Engineer: The site on this Gp6-like head-tail connector protein from Eubacteriales is mostly helical, with hydrophobic side chains set among polar and charged ones. How does a nanobody cover the greasy parts without leaving polar groups unpaired?

The target sequence is: MELKELKSRVRVKADTADEEIKGLVAACESDMRMRGIYGTEADPLYAQAIVLYCKANYGYDDNTERFREAYESLRDSMALSGDYSLGVMGYGG

The starting nanobody is: QLQLVESGGGLVQAGGSMRLSCAASRNIDYNIVGWHRQAPGKQRELVAKILKSYSDYADSVKGRFTISRDNTKNTVYLQMNSLKVEDTAVYYCAALDVYEVERYWGQGTQVTVSS

In silico complex, binder last:
Amino acid sequence: MELKELKSRVRVKADTADEEIKGLVAACESDMRMRGIYGTEADPLYAQAIVLYCKANYGYDDNTERFREAYESLRDSMALSGDYSLGVMGYGG
Amino acid sequence: QLQLVESGGGLVQAGGSMRLSCAASRNIDYNIVGWHRQAPGKQRELVAKILKSYSDYADSVKGRFTISRDNTKNTVYLQMNSLKVEDTAVYYCAALDVYEVERYWGQGTQVTVSS
């Protein structure tokens, strides 16, 4: 998923937000890795987890609690699935 | 819009079994689908949830209840075994659409476990 597409899905237009959004993606992936989730944005649920994380943490939305709860629910389900484990994703089984 | 219709509830003796069904009006492959229950005078609680083929359970039902899905019928099931009087509740199907960030609820189905 390209940065432009991610910004569109999060509803962020400004080029000055690019570094903050990239930082949020890195934080999201770190959070998922801590729970044993290894994947890429080619997977629709993985990509959606990143979108929800960015919406929850990009500053000023009255719906941040709703987005955080959706992110955590999706993340926790993905962690239970085993589809995203290190062995399945080919990182060294 | 997503519509959810529960069925399969009723009266059962303690120790018995029952299967609940939740039929969805459209594809739910990318929905987190759960069964919740609400006993008289208590708050609604999550019992089981499923995403794709992976499931999780409340501690109180682990080993007795099984959540499953049939993707060809857009239907999620709750198989309830070794039922206890404490399992008596209205059971609700819920789906979280992670793209729209919307939660949908069915109307509920009563499960009554007699001693």

Analyst: Structures and binding effects alike are evaluated by computer, not measured. Numbering runs sequentially along each chain, without an antibody scheme. All substitutions are in the nanobody, and each mutant is built on and compared with the current lead, initially the starting design.

Engineer: What do Tyr99 to Gly and Val101 to Ile do in CDR3?

Analyst: Predicted binding is much weaker. Tyr99 normally hydrogen-bonds to the backbone of target Pro44, and Val101 rests against target Arg66 and Phe67. The mutant cannot be placed reliably, though glycine plausibly leaves a gap and loosens the loop.

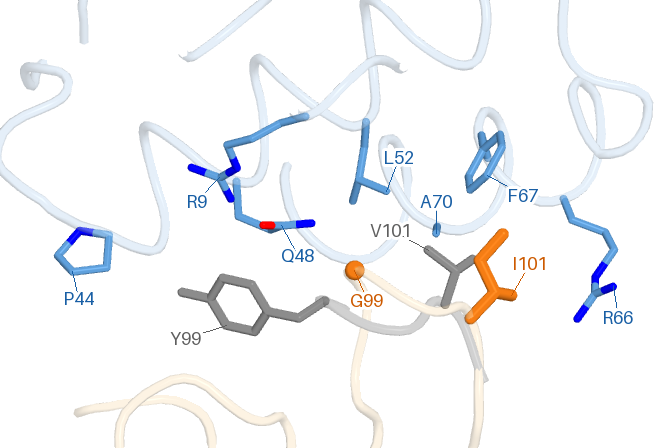
Tyr99 to Gly and Val101 to Ile, with old side chains gray, new ones orange, and target residues including Pro44, Gln48 and Arg66 blue. These views use one predicted model apiece and draw its polar contacts as dashes; the discussion ignores those that don't recur across predictions.

Engineer: And Leu96 to Tyr with Tyr99 to Phe, also in CDR3?

Analyst: Predicted affinity rises sharply, making this the current lead. Leu96 touches only target Ala70, whereas Tyr96 also hydrogen-bonds to its backbone and reaches Ser73. Phe99 trades its predecessor's hydrogen bond for broader packing across target Pro44, Leu45 and Gln48. Either substitution could drive the gain.

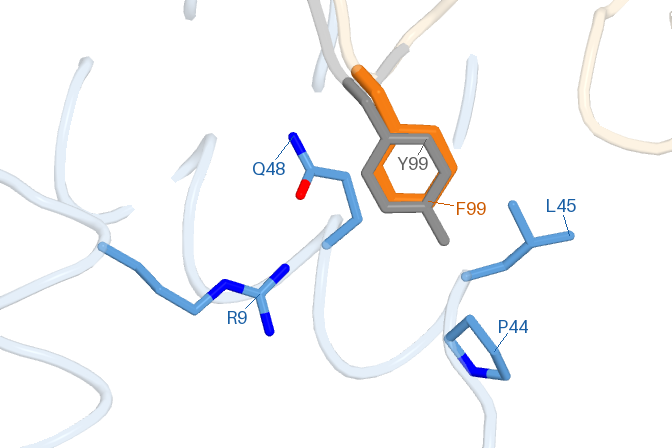
Tyr99 to Phe beside target Pro44, Leu45 and Gln48.

Engineer: What about Tyr54 to Asn and Asp56 to Glu in CDR2, with Tyr96 to Phe?

Analyst: The combination is predicted to boost binding and becomes the current lead. Asn54 exchanges broad aromatic contact for a hydrogen bond to target Ser81, perhaps suiting that polar loop. Glu56 stays against target Leu80, while Phe96 retains only packing with Ala70.

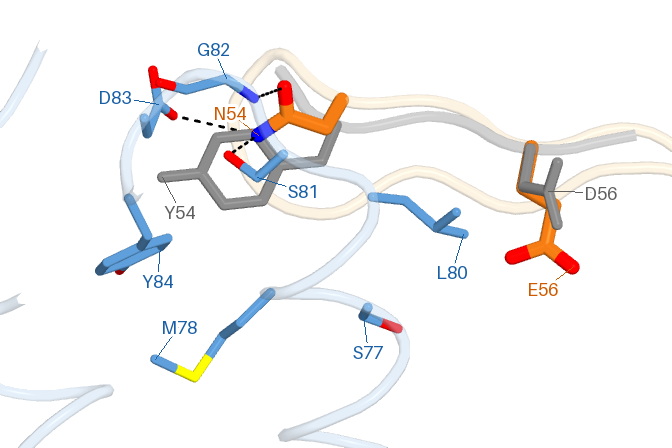
Tyr54 to Asn and Asp56 to Glu near target Leu80, Ser81 and Asp83.

Engineer: Asn54 to Ile with Phe99 to Leu?

Analyst: Predicted affinity falls steeply, and the binding geometry is uncertain. Isoleucine's side chain cannot hydrogen-bond to target Ser81, and leucine may cover the target's Pro44 patch less fully than a ring.

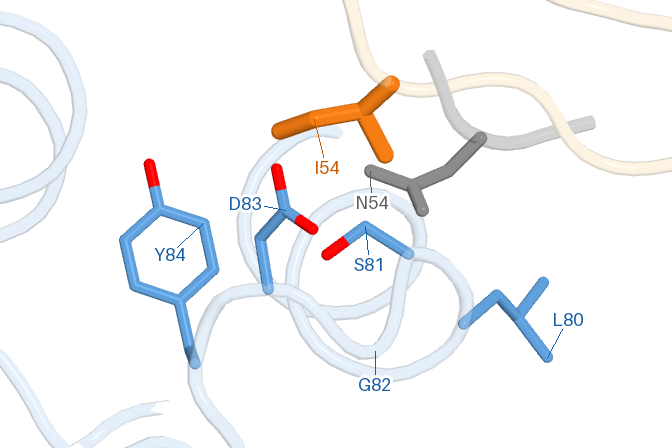
Asn54 to Ile beside target Ser81 and Asp83.

Engineer: How about Ile32 to Val in CDR1, Ser53 to Asp in CDR2, and Phe96 to Leu?

Analyst: They are predicted to be very damaging, with no dependable structure. Ser53 hydrogen-bonds to target Asp83, which would probably repel another aspartate. The smaller residues at 32 and 96 may also lose touch with the target helix bearing Ala70, Ser73 and Ser77.

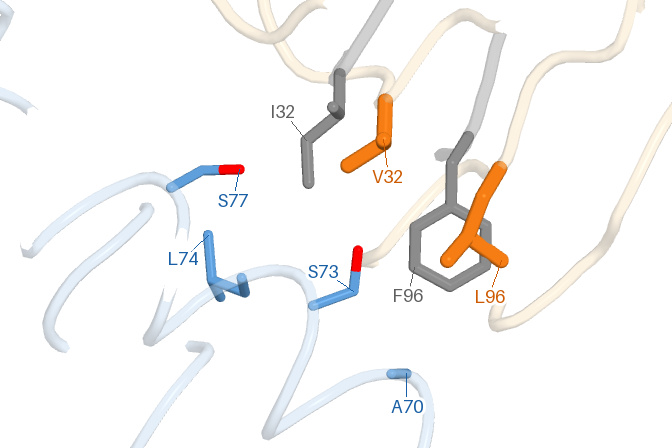
Ile32 to Val and Phe96 to Leu near target Ala70, Ser73 and Ser77.

Engineer: What happens with Ser55 to Thr in CDR2, Glu56 to Asp and Phe96 to Tyr?

Analyst: Predicted binding is stronger, so this becomes the current lead. Tyr96 regains target Ser73, Asp56 keeps Leu80, and Thr55 grazes that leucine where serine has no steady partner. Binder Val98 loses some packing with target Gln48. The substitutions' individual shares cannot be separated.

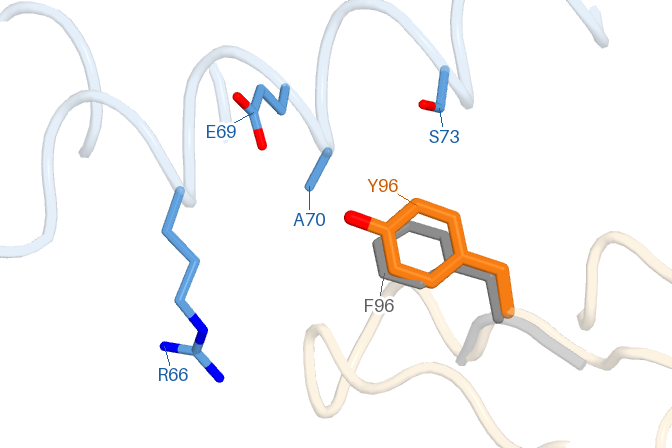
Phe96 to Tyr beside target Ala70 and Ser73.

Engineer: Ile32 to Ser, with Val98 to Tyr in CDR3?

Analyst: That pair is expected to reduce affinity greatly. Tyr98 adds contacts with target Leu52, Ala70 and Ser73, but Ser32 loses isoleucine's hold on Ser73 and Ser77. Binder Ser53, Asp56 and Tyr96 also shed contacts, suggesting that local gains come at the expense of overall fit.

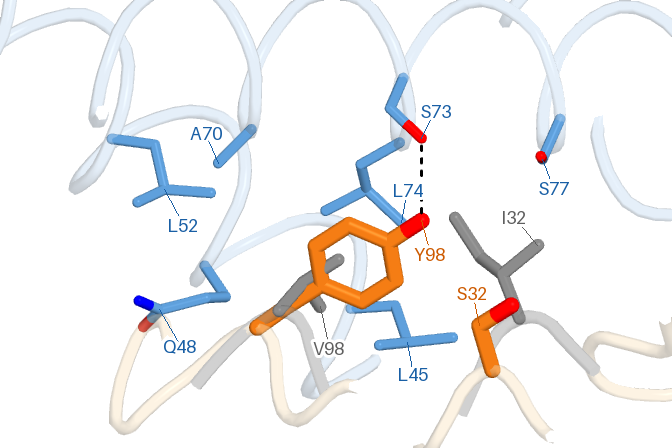
Ile32 to Ser and Val98 to Tyr among target Leu52, Ser73, Leu74 and Ser77.

Engineer: What about Tyr96 to Arg and Glu102 to Asp in CDR3?

Analyst: Predicted binding is far weaker, and no trustworthy arrangement emerges. Arginine would put a charge against target Ala70, while the shorter aspartate may struggle to keep Glu102's salt bridge with target Arg66.

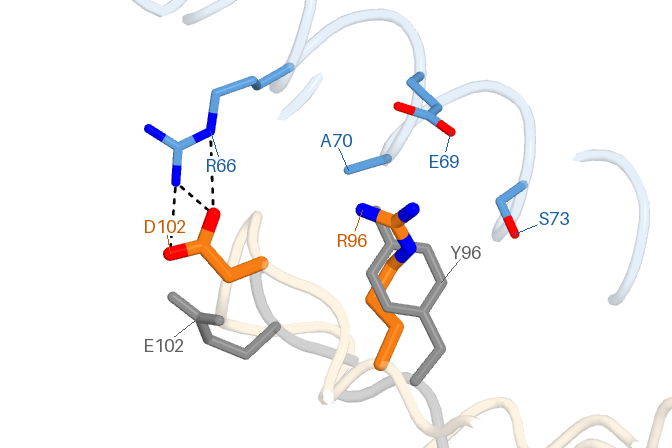
Tyr96 to Arg and Glu102 to Asp near target Arg66 and Ala70.

Engineer: And Asp56 to Tyr with Phe99 to Tyr?

Analyst: Predicted affinity falls. Position 56 still meets target Leu80. Tyr99 recovers the hydrogen bond to target Pro44 but gives up packing against Pro44 and Leu45, hinting that nonpolar coverage matters more here, although Tyr56 may contribute.

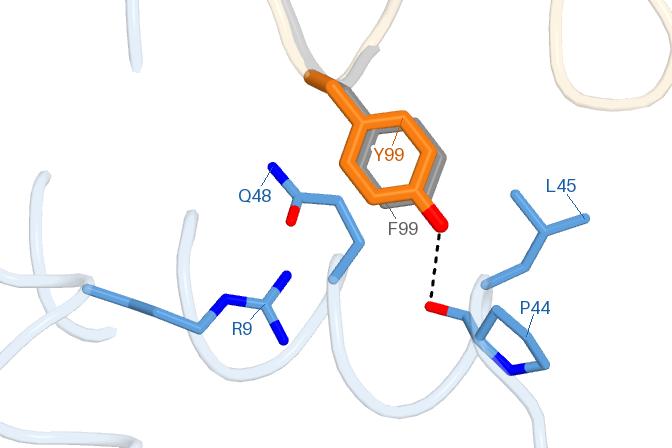
Phe99 to Tyr beside target Pro44, Leu45 and Gln48.

Engineer: Within CDR2, what of Lys49 to Leu, Ser53 to Tyr and Asn54 to Gln?

Analyst: They are predicted to diminish binding severely. In the current lead, Lys49 only brushes the target, while Ser53 hydrogen-bonds to target Asp83, and Asn54 to Ser81 and the Ser77 backbone. Larger side chains may spoil that spacing, but the mutant's placement is unresolved.

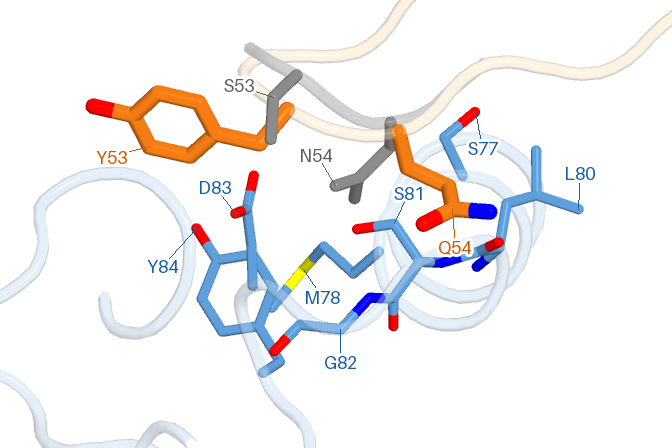
Ser53 to Tyr and Asn54 to Gln, overlaid on the current lead's pose, near target Ser77, Ser81 and Asp83.

Engineer: Tyr30 to Trp in CDR1, with Glu102 to Tyr?

Analyst: Predicted affinity falls a long way. Trp30 keeps target Leu45 and adds Pro44, but Tyr102 finds no stable partner. Losing the salt bridge to target Arg66 is the likelier cause.

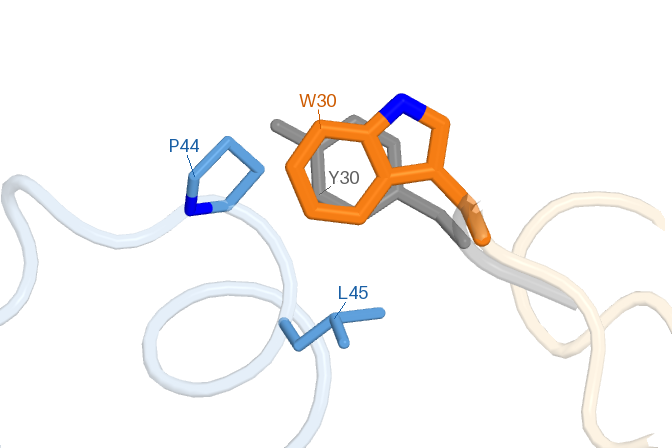
Tyr30 to Trp beside target Pro44 and Leu45.

Engineer: How do Leu51 to His in CDR2, Phe99 to Tyr and Val101 to Glu fare?

Analyst: They are predicted to be highly damaging. Leu51 lies against target Leu45 and Ser77, and Val101 against Arg66, Phe67 and Ala70. Burying more polar groups there is probably costly, though there is no reliable complex to inspect.

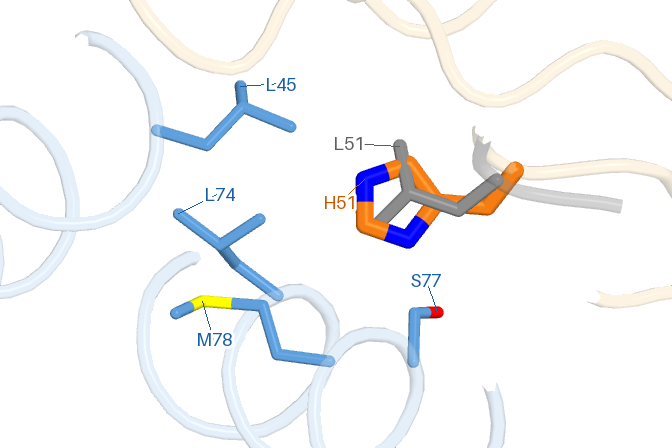
Leu51 to His near target Leu45 and Ser77.

Engineer: Tyr30 to Ile, Ser53 to Tyr and Val98 to Asn?

Analyst: Predicted binding is much weaker, with the orientation left in doubt. Asn98 would bring an amide to the hydrophobic contact with target Leu74. The other substitutions remove the ring beside target Leu45 and the small hydroxyl side chain paired with Asp83.

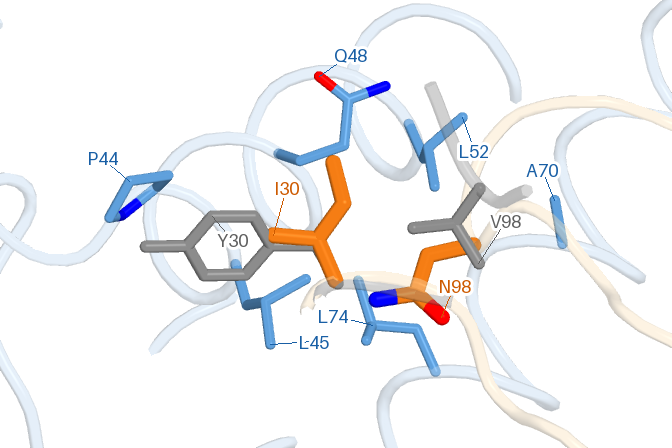
Tyr30 to Ile and Val98 to Asn, overlaid on the current lead's pose, near target Leu45, Gln48 and Leu74.

Engineer: What about Lys52 to Leu and Asn54 to Lys in CDR2?

Analyst: These are expected to reduce affinity. The binder's new Leu52 still touches target Leu45 but loses the hydrogen bond to Tyr84. Lys54 lies along target Leu80 and Ser81 without asparagine's hydrogen bonds. Packing alone apparently does not compensate.

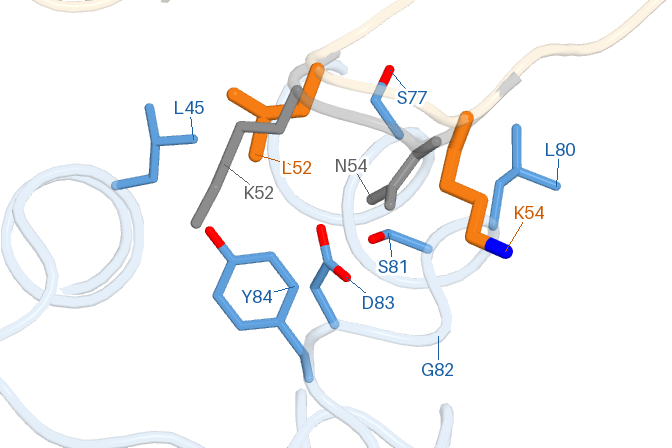
Lys52 to Leu and Asn54 to Lys near target Leu45, Ser81 and Tyr84.

Engineer: And Ile32 to Asn, Asn54 to Arg and Phe99 to Tyr?

Analyst: Predicted affinity falls heavily, and the new contacts cannot be assigned. Asn32 may replace isoleucine's packing poorly, and arginine seems too long to reproduce Asn54's bonds with target Ser77 and Ser81.

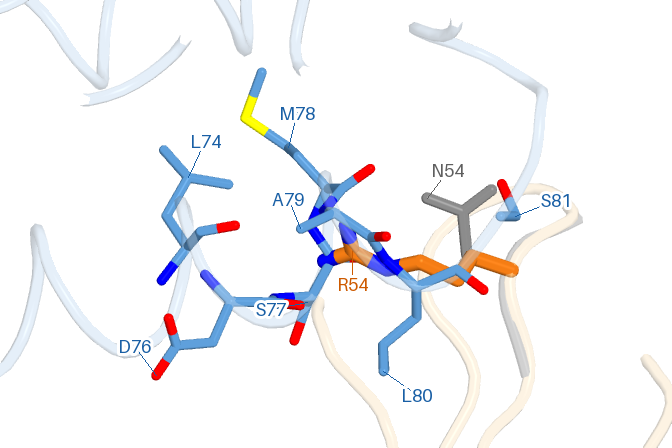
Asn54 to Arg, overlaid on the current lead's pose, near target Ser77, Leu80 and Ser81.

Engineer: Thr55 to Ser with Val101 to Tyr?

Analyst: This mutant is predicted to diminish binding greatly. Position 55 still skims target Leu80. Tyr101 reaches target Leu52 but leaves Ala70, and binder residues 100 and 101 lose their backbone hydrogen bonds to target Arg66. The bulky ring probably displaces the loop.

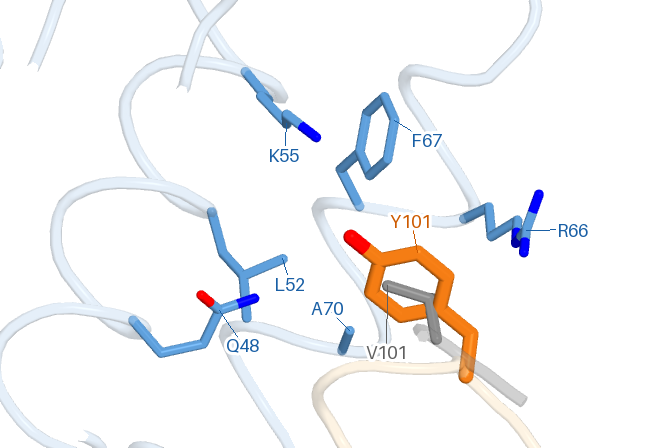
Val101 to Tyr among target Leu52, Arg66 and Phe67.

Engineer: What follows from Tyr30 to Arg, Ile32 to Asp and Tyr96 to Pro?

Analyst: Predicted binding is far weaker, without a credible bound structure. Charges replace side chains that cover target Leu45, Ser73 and Ser77, while proline removes the ring over Ala70 and may distort CDR3.

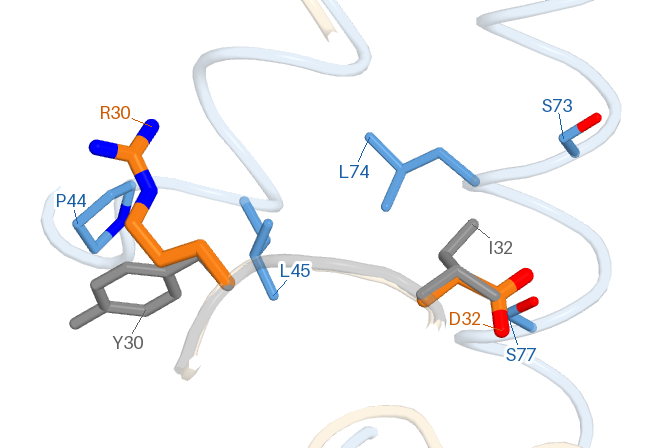
Tyr30 to Arg and Ile32 to Asp, overlaid on the current lead's pose, near target Leu45, Ser73 and Ser77.

Engineer: Ile32 to Ala and Ser53 to Ile, with Glu100 to Asp in CDR3?

Analyst: Together they are predicted to be severely damaging, and the fit is undetermined. Alanine may fall short of target Ser73 and Ser77, and Ile53 has no hydroxyl for target Asp83. Glu100 engages target Arg66 through its backbone, so its contacts say little about that substitution.

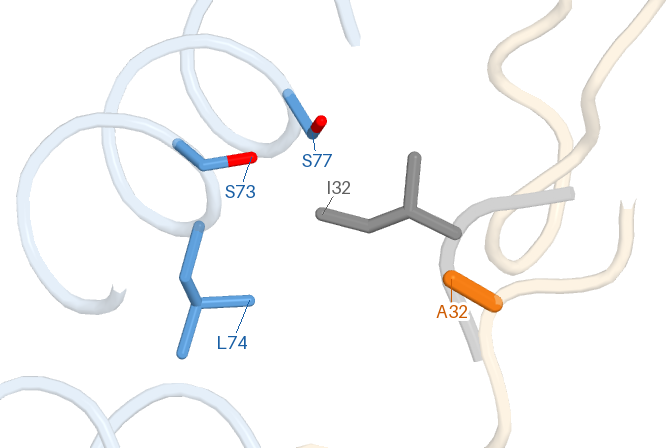
Ile32 to Ala beside target Ser73, Leu74 and Ser77.

Engineer: How about Lys52 to Arg, Asp56 to Tyr and Tyr96 to Leu?

Analyst: Predicted affinity falls sharply. Arg52 adds a salt bridge to target Asp43, and Tyr56 keeps Leu80. However, Leu96 scarcely reaches target Ala70 and Ser73, and binder Glu100 and Val101 lose contacts, suggesting that the ring at 96 helps seat CDR3.

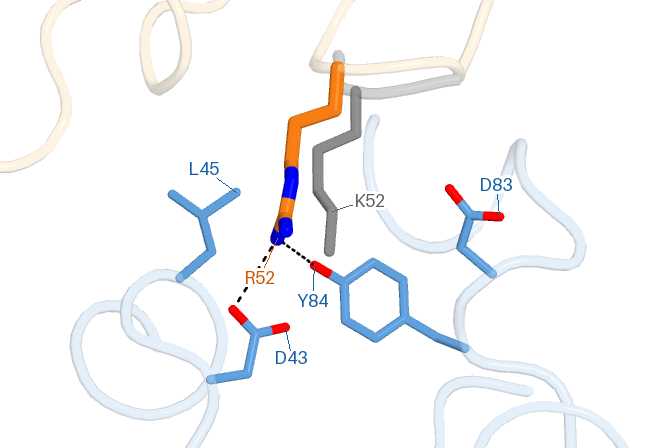
Lys52 to Arg near target Asp43, Leu45 and Tyr84.

Engineer: Which design ranks highest overall?

Analyst: The one carrying Tyr54 to Asn, Ser55 to Thr, Leu96 to Tyr and Tyr99 to Phe, with position 56 back at Asp. Its predicted binding is much stronger than the starting design's, and its interface is confidently modelled.

Its sequence is: QLQLVESGGGLVQAGGSMRLSCAASRNIDYNIVGWHRQAPGKQRELVAKILKSNTDYADSVKGRFTISRDNTKNTVYLQMNSLKVEDTAVYYCAAYDVFEVERYWGQGTQVTVSS

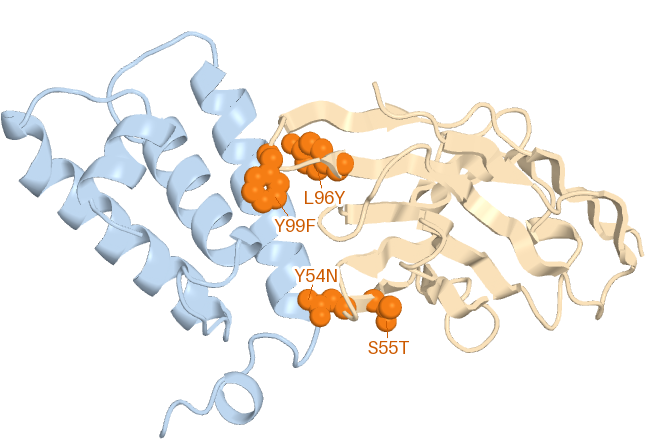
The whole complex, with the target pale blue, the binder pale orange, and side chains differing from the start as orange spheres.

Engineer: So what does this target want from a binder?

Analyst: Substitutions come in groups, so individual preferences are inferences. In CDR3, the predictions favor an aromatic ring at 96 over target Ala70, and Phe99 across target Pro44, Leu45 and Gln48. They favor compact valines at 98 and 101, whose backbones bond to target Gln48 and Arg66, and Glu102 to pair with that arginine.

Binder Tyr30, Ile32 and Leu51 supply packing around target Leu45, Ser73 and Ser77. Toward the target's polar loop, the predictions favor hydrogen bonding, with binder Lys52, Ser53 and Asn54 meeting target Tyr84, Asp83 and Ser81 respectively.

They disfavor shrinking Ile32 or making it polar, enlarging 53, 54, 98 or 101, removing the rings at 96 and 99, and giving up the Arg66 salt bridge. An added contact is not expected to pay when it disturbs the packing and hydrogen bonds around it.